The surface this nanobody covers is a mostly helical face of a RelE/ParE family toxin, from a type II toxin-antitoxin system of Negativicutes. Acidic side chains are spread across it, mixed with polar and hydrophobic ones.

Target sequence: MPSIRQRKKYTVNITPRAEADLERLTDWWLFEKQNPSIAEKIHNSFWDKAITLQDRAQLYRIPWDTHPELADLDYHLFTFNPKFHAVMLYRIDEVINTVHIQFVCDSRENNILSEMIEEAKKTKILKL

Starting binder: EVQLVESGGGLVQAGGSLRLSCVASGITFRQLFMAWYRQPPGNERDWVATIINTRTLAADSVKGRFTVSRDNAKNTLYLQMNSLEPEDTATYYCWDANNKIWGQGTLVTVSS

Predicted starting complex, target first:
Amino acid sequence: MPSIRQRKKYTVNITPRAEADLERLTDWWLFEKQNPSIAEKIHNSFWDKAITLQDRAQLYRIPWDTHPELADLDYHLFTFNPKFHAVMLYRIDEVINTVHIQFVCDSRENNILSEMIEEAKKTKILKL
Amino acid sequence: EVQLVESGGGLVQAGGSLRLSCVASGITFRQLFMAWYRQPPGNERDWVATIINTRTLAADSVKGRFTVSRDNAKNTLYLQMNSLEPEDTATYYCWDANNKIWGQGTLVTVSS
Repeated sequence: MPSIRQRKKYTVNITPRAEADLERLTDWWLFEKQNPSIAEKIHNSFWDKAITLQDRAQLYRIPWDTHPELADLDYHLFTFNPKFHAVMLYRIDEVINTVHIQFVCDSRENNILSEMIEEAKKTKILKL
Repeated sequence: EVQLVESGGGLVQAGGSLRLSCVASGITFRQLFMAWYRQPPGNERDWVATIINTRTLAADSVKGRFTVSRDNAKNTLYLQMNSLEPEDTATYYCWDANNKIWGQGTLVTVSS
């Protein structure tokens, strides 16, 4: 078993889009379903799992089998709350040792995920 | 380490107002999800109001009377309590959902 000191350390950055995505997901539970307990569970799951990316970002799945377009853009798809189908999409920037959490969504909402893929293609092109 | 200190409680007549403060210290990242709870004498702790980023929700029993707000520059969460009723008598607690930390509480007593 590798020690924690042998793992690469990353700075974790949550983009403004990912913050807005998380707020939209938790707002649905908070306001539409009026369930602050579930909103809190989703919120906490996100932050609890986001912090693990500091030393585990390379361990989580690249979705070659289920989401090849995301995999081609170097995204990892990480289910941070399986019960509520909440996923985050992140990339690792090895040049600056930074993980960028770019999107958050419910994995069952295929139209929203497709929209995020198209936005990711535009963002990747502009940064290159 | 994060610590939360509530203040502003006290004795007030029914119909009156109080503003509670919860000052956070030792924070290593932004507090994004915070709440107020209250524990009436001899009862369980009840949810009062929540703030996530800029959005707020209050329990039906206090909606329209209590307002939660936050001053990020001062790391302070507020609870403005208006039109207080004797059933609002409780110890009020600040909750930081991110760090999973409770404050020590501030007592509010509403006399008839």

Numbering runs sequentially along each chain, with no antibody scheme. All structures here, and all verdicts on whether binding rises, falls or holds, are computed rather than measured. Each mutant is compared with the parent sequence, meaning the best design so far. The starting binder has no reliably modelled position on the target.

## Mutant 1: Arg55Gln

With Arg55Gln, the binder is predicted to bind the target less avidly. Removing a positive charge from CDR2 could be costly near an acidic surface, but neither version docks convincingly, so no contact supports that inference. Arg55 stays.

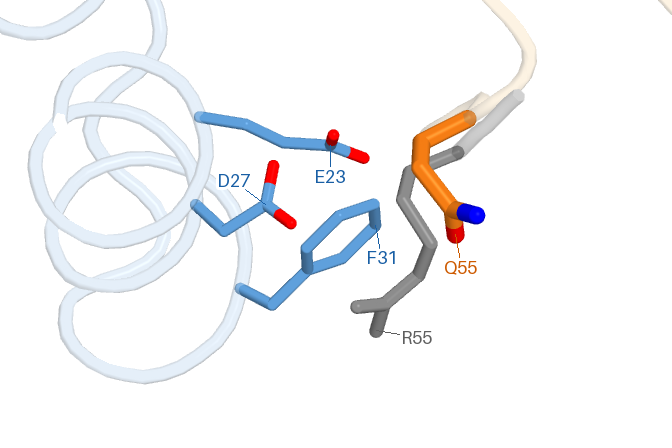
Arg55Gln near target Glu23, Asp27 and Phe31, with the old side chain gray, the new one orange and target residues blue. Each close-up shows one of several predicted models, with close polar atoms joined by dashes; some don't hold up in repeat predictions, and the text doesn't count them.

## Mutant 2: Asn53His

The binder carrying Asn53His is predicted to underperform the parent sequence. A small CDR2 amide becomes a bulkier ring, but placement remains uncertain and the cause cannot be traced. The edit is dropped.

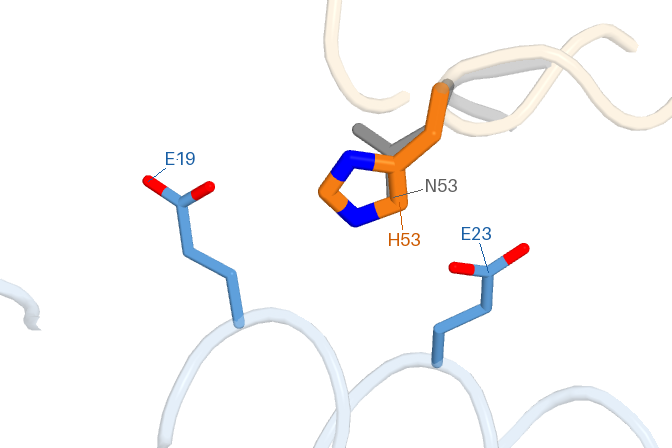
Asn53His with target Glu19 and Glu23.

## Mutant 3: Ala97Ile

Ala97Ile compromises predicted affinity. It adds branched hydrophobic bulk to CDR3 without settling the binder on the target, so there are no trustworthy contacts to compare. Ala97 remains.

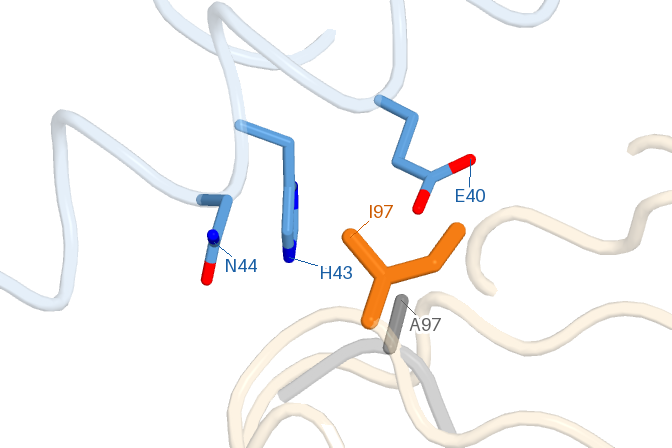
Ala97Ile with target Glu40, His43 and Asn44.

## Mutant 4: Phe33Leu

After Phe33Leu, the modelled interface is plausibly less stable. CDR1 stays hydrophobic here but gives up an aromatic ring. With docking still unresolved, the reason is open, and the edit is discarded.

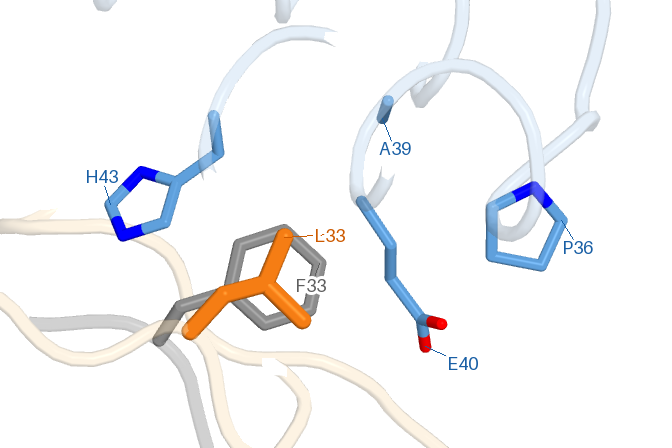
Phe33Leu with target Pro36, Ala39, Glu40 and His43.

## Mutant 5: Ile52Lys

Computed against the parent sequence, Ile52Lys is strongly positive for binding. A well-defined complex now appears, in which Lys52 of CDR2 forms a salt bridge with target Asp27, hydrogen-bonds to Thr26 and rests against Leu30 and Phe31.

Lysine seems to suit this mixed patch because its hydrocarbon stem can cover hydrophobic residues while its charged tip reaches polar ones. Isoleucine offers only the hydrocarbon. This mutant becomes the parent sequence.

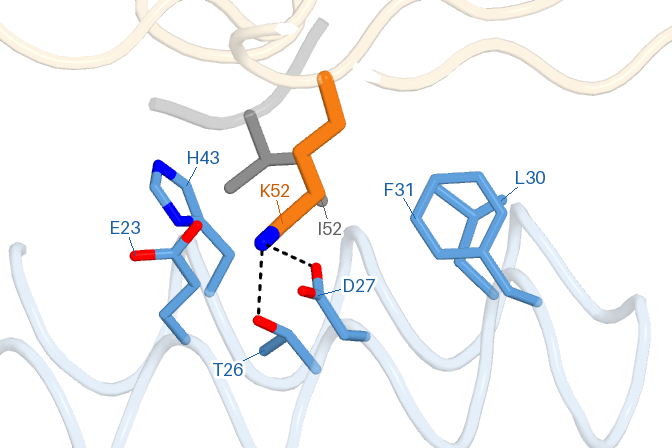
Ile52Lys with target Glu23, Thr26, Asp27, Leu30, Phe31 and His43.

## Mutant 6: Lys52Asn

With Lys52Asn, the binder is expected to bind far less avidly. The defined complex disappears, along with the lysine's contacts. Asparagine can hydrogen-bond but is short and neutral, which suggests that polarity alone cannot replace reach and charge. Lys52 is kept.

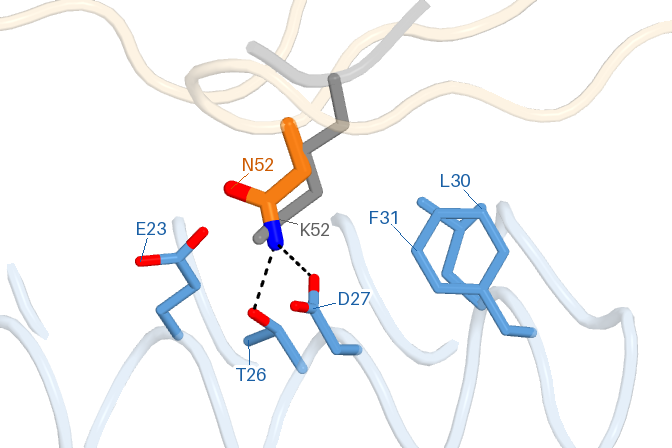
Lys52Asn with target Glu23, Thr26, Asp27, Leu30 and Phe31.

## Mutant 7: Asn53His

Carrying Asn53His on the new background, the binder trails the parent sequence in predicted binding. Asn53 only grazes target Glu23, whereas histidine lies against it and hydrogen-bonds to it. Binder Lys52 also gains a salt bridge to Glu23, but binder Arg30 loses its bridge to target Glu19. Local gains evidently need not improve the whole interface, and Asn53 stays.

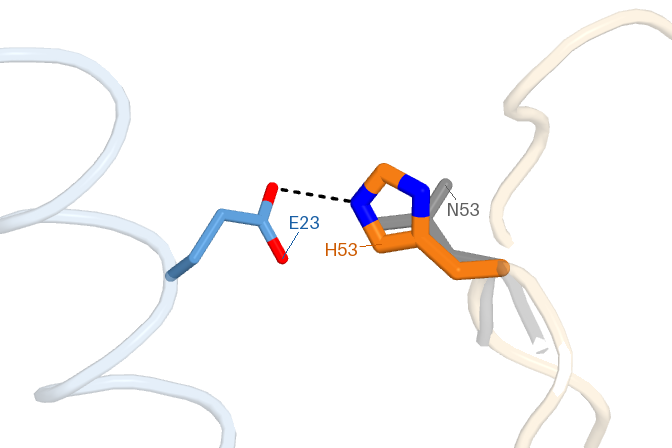
Asn53His beside target Glu23.

## Mutant 8: Arg30Lys

Arg30Lys leaves predicted affinity about the same. Arg30 in CDR1 pairs with target Glu19, while lysine finds no lasting partner, and binder Trp95 stops packing against target Glu40. These contacts therefore look dispensable in this setting. The parent sequence is unchanged.

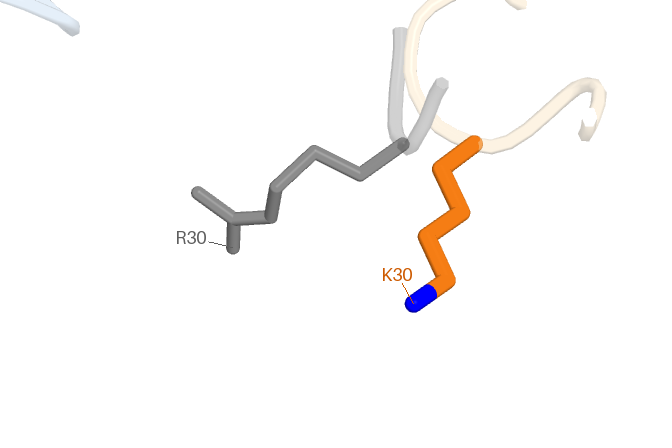
Arg30Lys, with the old binder laid onto the new pose and no target residue close enough to draw.

## Mutant 9: Ala97Tyr

The modelled interface after Ala97Tyr is plausibly more stable. Both residues pack against target Glu40, and tyrosine's broad ring may cover it better. Yet binder Phe33 loses contact with target Ala39 and Glu40, and binder Arg55 loses a salt bridge to Asp27, so the contacts do not fully explain the gain. Size alone is a doubtful explanation, given the earlier isoleucine result, although that binder had no settled position. Tyr97 is carried forward.

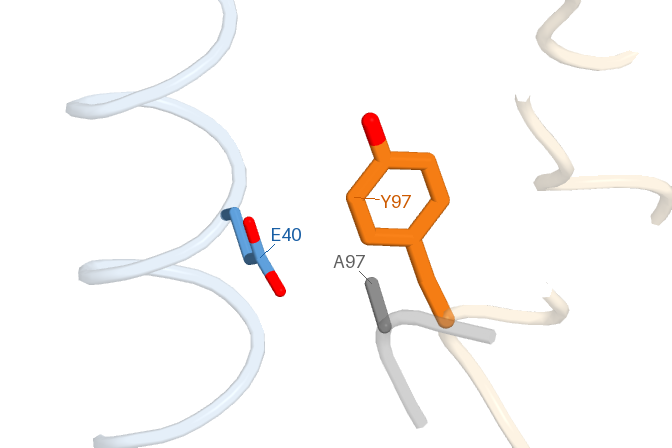
Ala97Tyr beside target Glu40.

## Mutant 10: Asn98Ser

The computed outcome of Asn98Ser is negative for binding. Asn98 in CDR3 hydrogen-bonds to target His43, which the shorter serine only brushes. The amide may simply fit this gap better, and it is retained.

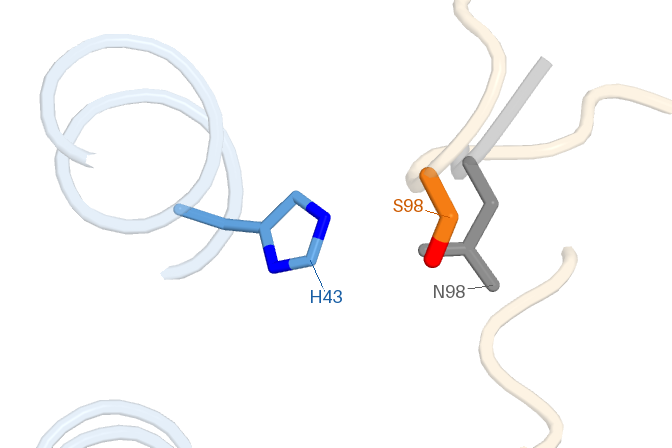
Asn98Ser beside target His43.

## Mutant 11: Arg55Lys

With Arg55Lys, the model predicts less avid binding. Arginine lies against target Phe31 and here forms a salt bridge with Glu32; lysine keeps only the packing. Since the charge is unchanged, arginine's longer reach and flat guanidinium group probably matter. Arg55 stays.

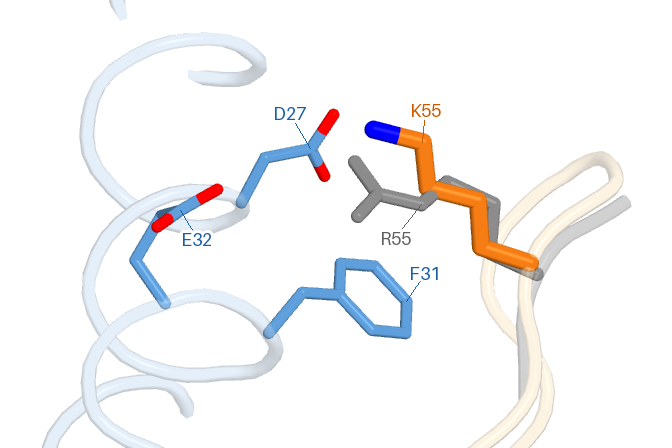
Arg55Lys with target Asp27, Phe31 and Glu32.

## Mutant 12: Asn53Phe

The binder bearing Asn53Phe falls far short of the parent sequence in predicted binding. In this comparison Asn53 hydrogen-bonds to target Glu23, while phenylalanine hardly reaches it, and binder Trp95 loses its hydrogen bond to target Glu40. Together with the histidine results, this suggests that rings fit poorly here, especially a nonpolar one. The edit is dropped.

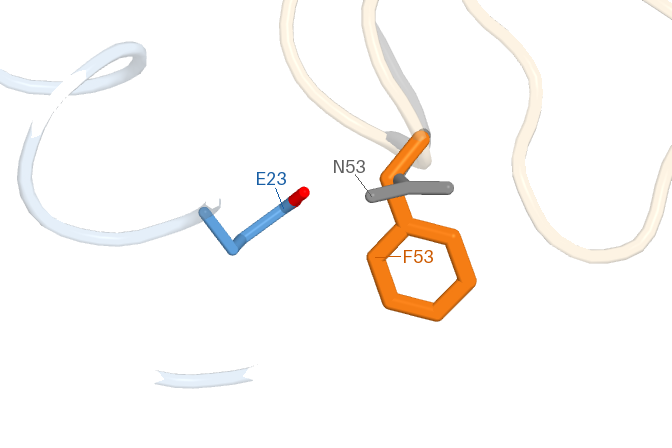
Asn53Phe beside target Glu23.

## Mutant 13: Phe33Leu

Phe33Leu, now made in a well-docked binder, severely compromises predicted affinity. Phe33 packs against target His43, and with leucine the binder can no longer be placed reliably. A flat aromatic face may support the histidine ring in a way that a branched chain cannot. Phe33 remains.

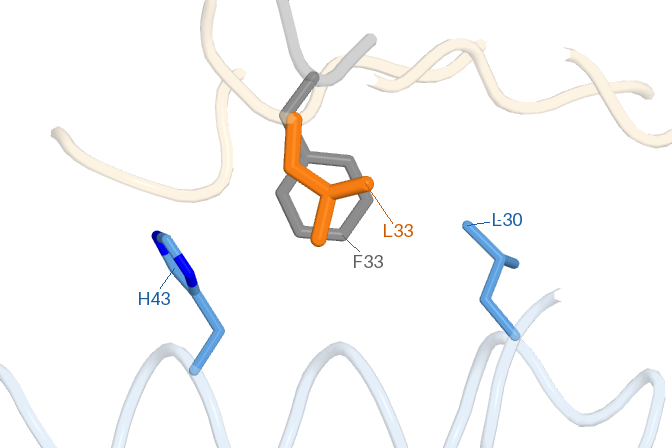
Phe33Leu with target Leu30 and His43.

## Mutant 14: Lys100Arg

After Lys100Arg, the predicted interface is plausibly more stable. Lysine in CDR3 already packs against target Asn44 and forms a salt bridge with Asp48. Arginine preserves both and adds a hydrogen bond to Asn44, probably because its guanidinium group can serve neighbouring acceptors at once. This mutant becomes the parent sequence.

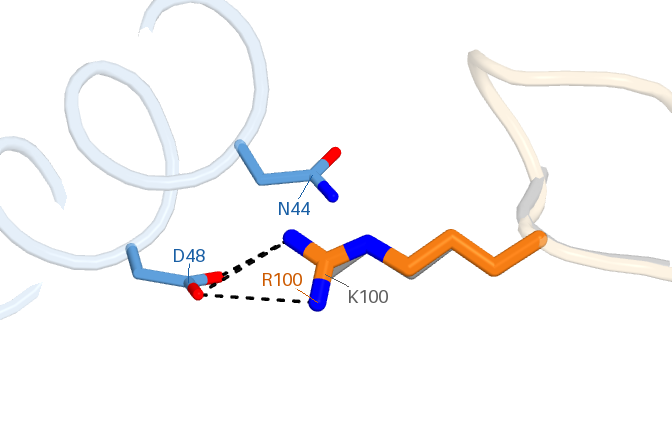
Lys100Arg with target Asn44 and Asp48.

## Mutant 15: Asn98Ser

Computed against the updated parent sequence, Asn98Ser is negative for binding. This time serine keeps the hydrogen bond to target His43, but binder Arg100 loses its hydrogen bond to target Asn44. Across both backgrounds, asparagine seems better at sustaining the local polar network, so it stays.

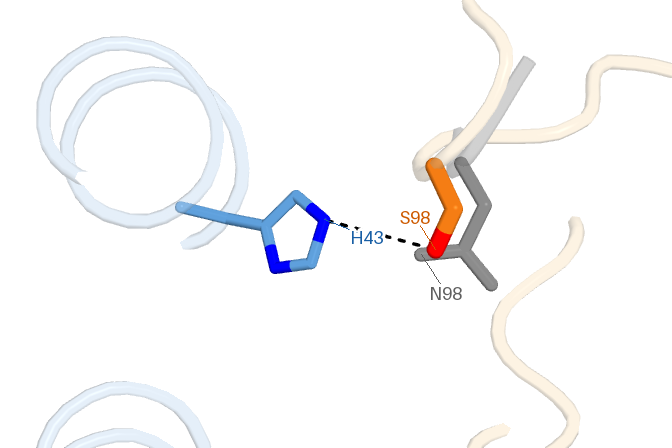
Asn98Ser next to target His43.

## Mutant 16: Tyr97His

With Tyr97His, the binder is predicted to bind less avidly. Either ring packs against target Glu40, but with histidine, binder Trp95 no longer hydrogen-bonds to that glutamate. The larger aromatic ring may hold this part of CDR3 in better alignment. Tyr97 is kept.

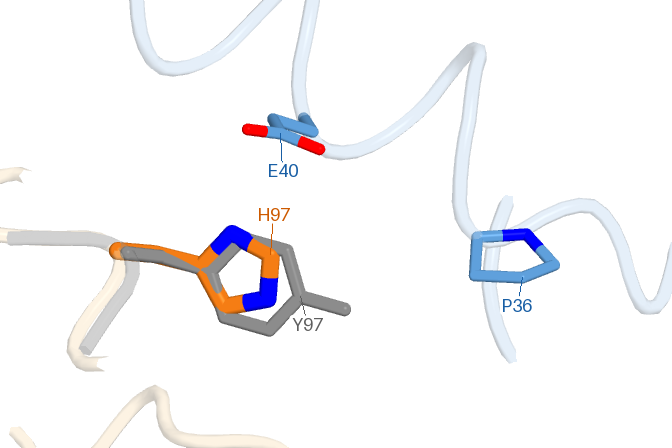
Tyr97His with target Pro36 and Glu40.

## Mutant 17: Arg55Phe

The binder carrying Arg55Phe is predicted to underperform the parent sequence by a wide margin. Both side chains simply pack against target Phe31 here, so direct contacts do not explain the drop. Losing positive charge near target Asp27 and Glu32 may contribute, though the lysine result suggests that shape also counts. The edit is discarded.

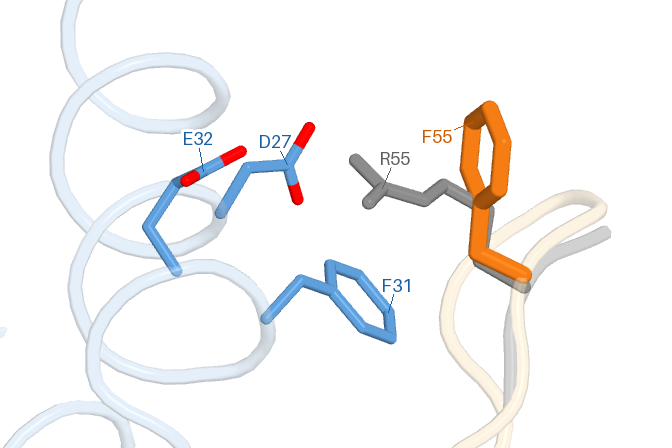
Arg55Phe with target Asp27, Phe31 and Glu32.

## Mutant 18: Thr56Ile

Thr56Ile essentially spares predicted affinity. Either CDR2 side chain only skims target Phe31, so extra hydrophobicity probably has little to act on. The parent sequence keeps Thr56.

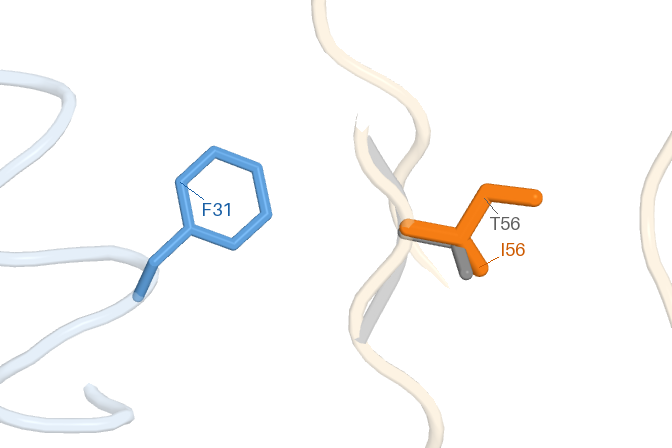
Thr56Ile beside target Phe31.

## What the target wants

The best design carries Ile52Lys + Ala97Tyr + Lys100Arg. It has a confidently modelled interface and is predicted to bind far better than the starting binder.

Final binder: EVQLVESGGGLVQAGGSLRLSCVASGITFRQLFMAWYRQPPGNERDWVATIKNTRTLAADSVKGRFTVSRDNAKNTLYLQMNSLEPEDTATYYCWDYNNRIWGQGTLVTVSS

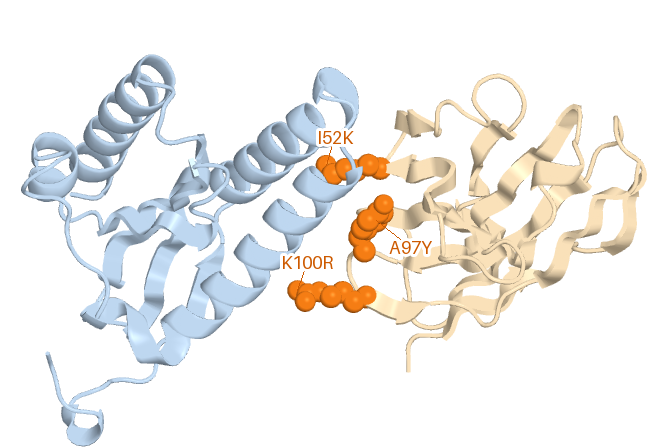
The whole final complex, with the target pale blue, the binder pale orange and side chains that differ from the start as orange spheres.

The predictions favor, above all, a long, positively charged side chain at binder position 52. Lysine there links target Asp27, Thr26 and the Glu23 backbone while covering Leu30 and Phe31. Around it, they favor a compact amide at 53 for Glu23, and arginine at 55 against Phe31. Binder Thr50, Leu57 and framework Trp47 add packing across target Leu30, Phe31, Gln34 and Pro36, though none was varied.

Along the target's second helical stretch, the models prefer aromatic faces supported by hydrogen bonds. Binder Phe33 and Asn98 engage His43, Tyr97 and the unvaried Trp95 engage Glu40, and Arg100 spans Asn44 and Asp48.

The predictions argue against short or purely hydrophobic residues at binder position 52, rings at 53, leucine at 33, histidine in place of Tyr97 and serine at 98. Positions 30 and 56 tolerate the edits tried. Lysine and arginine should not be assumed interchangeable: arginine is favored at both 55 and 100, even though the charge is the same.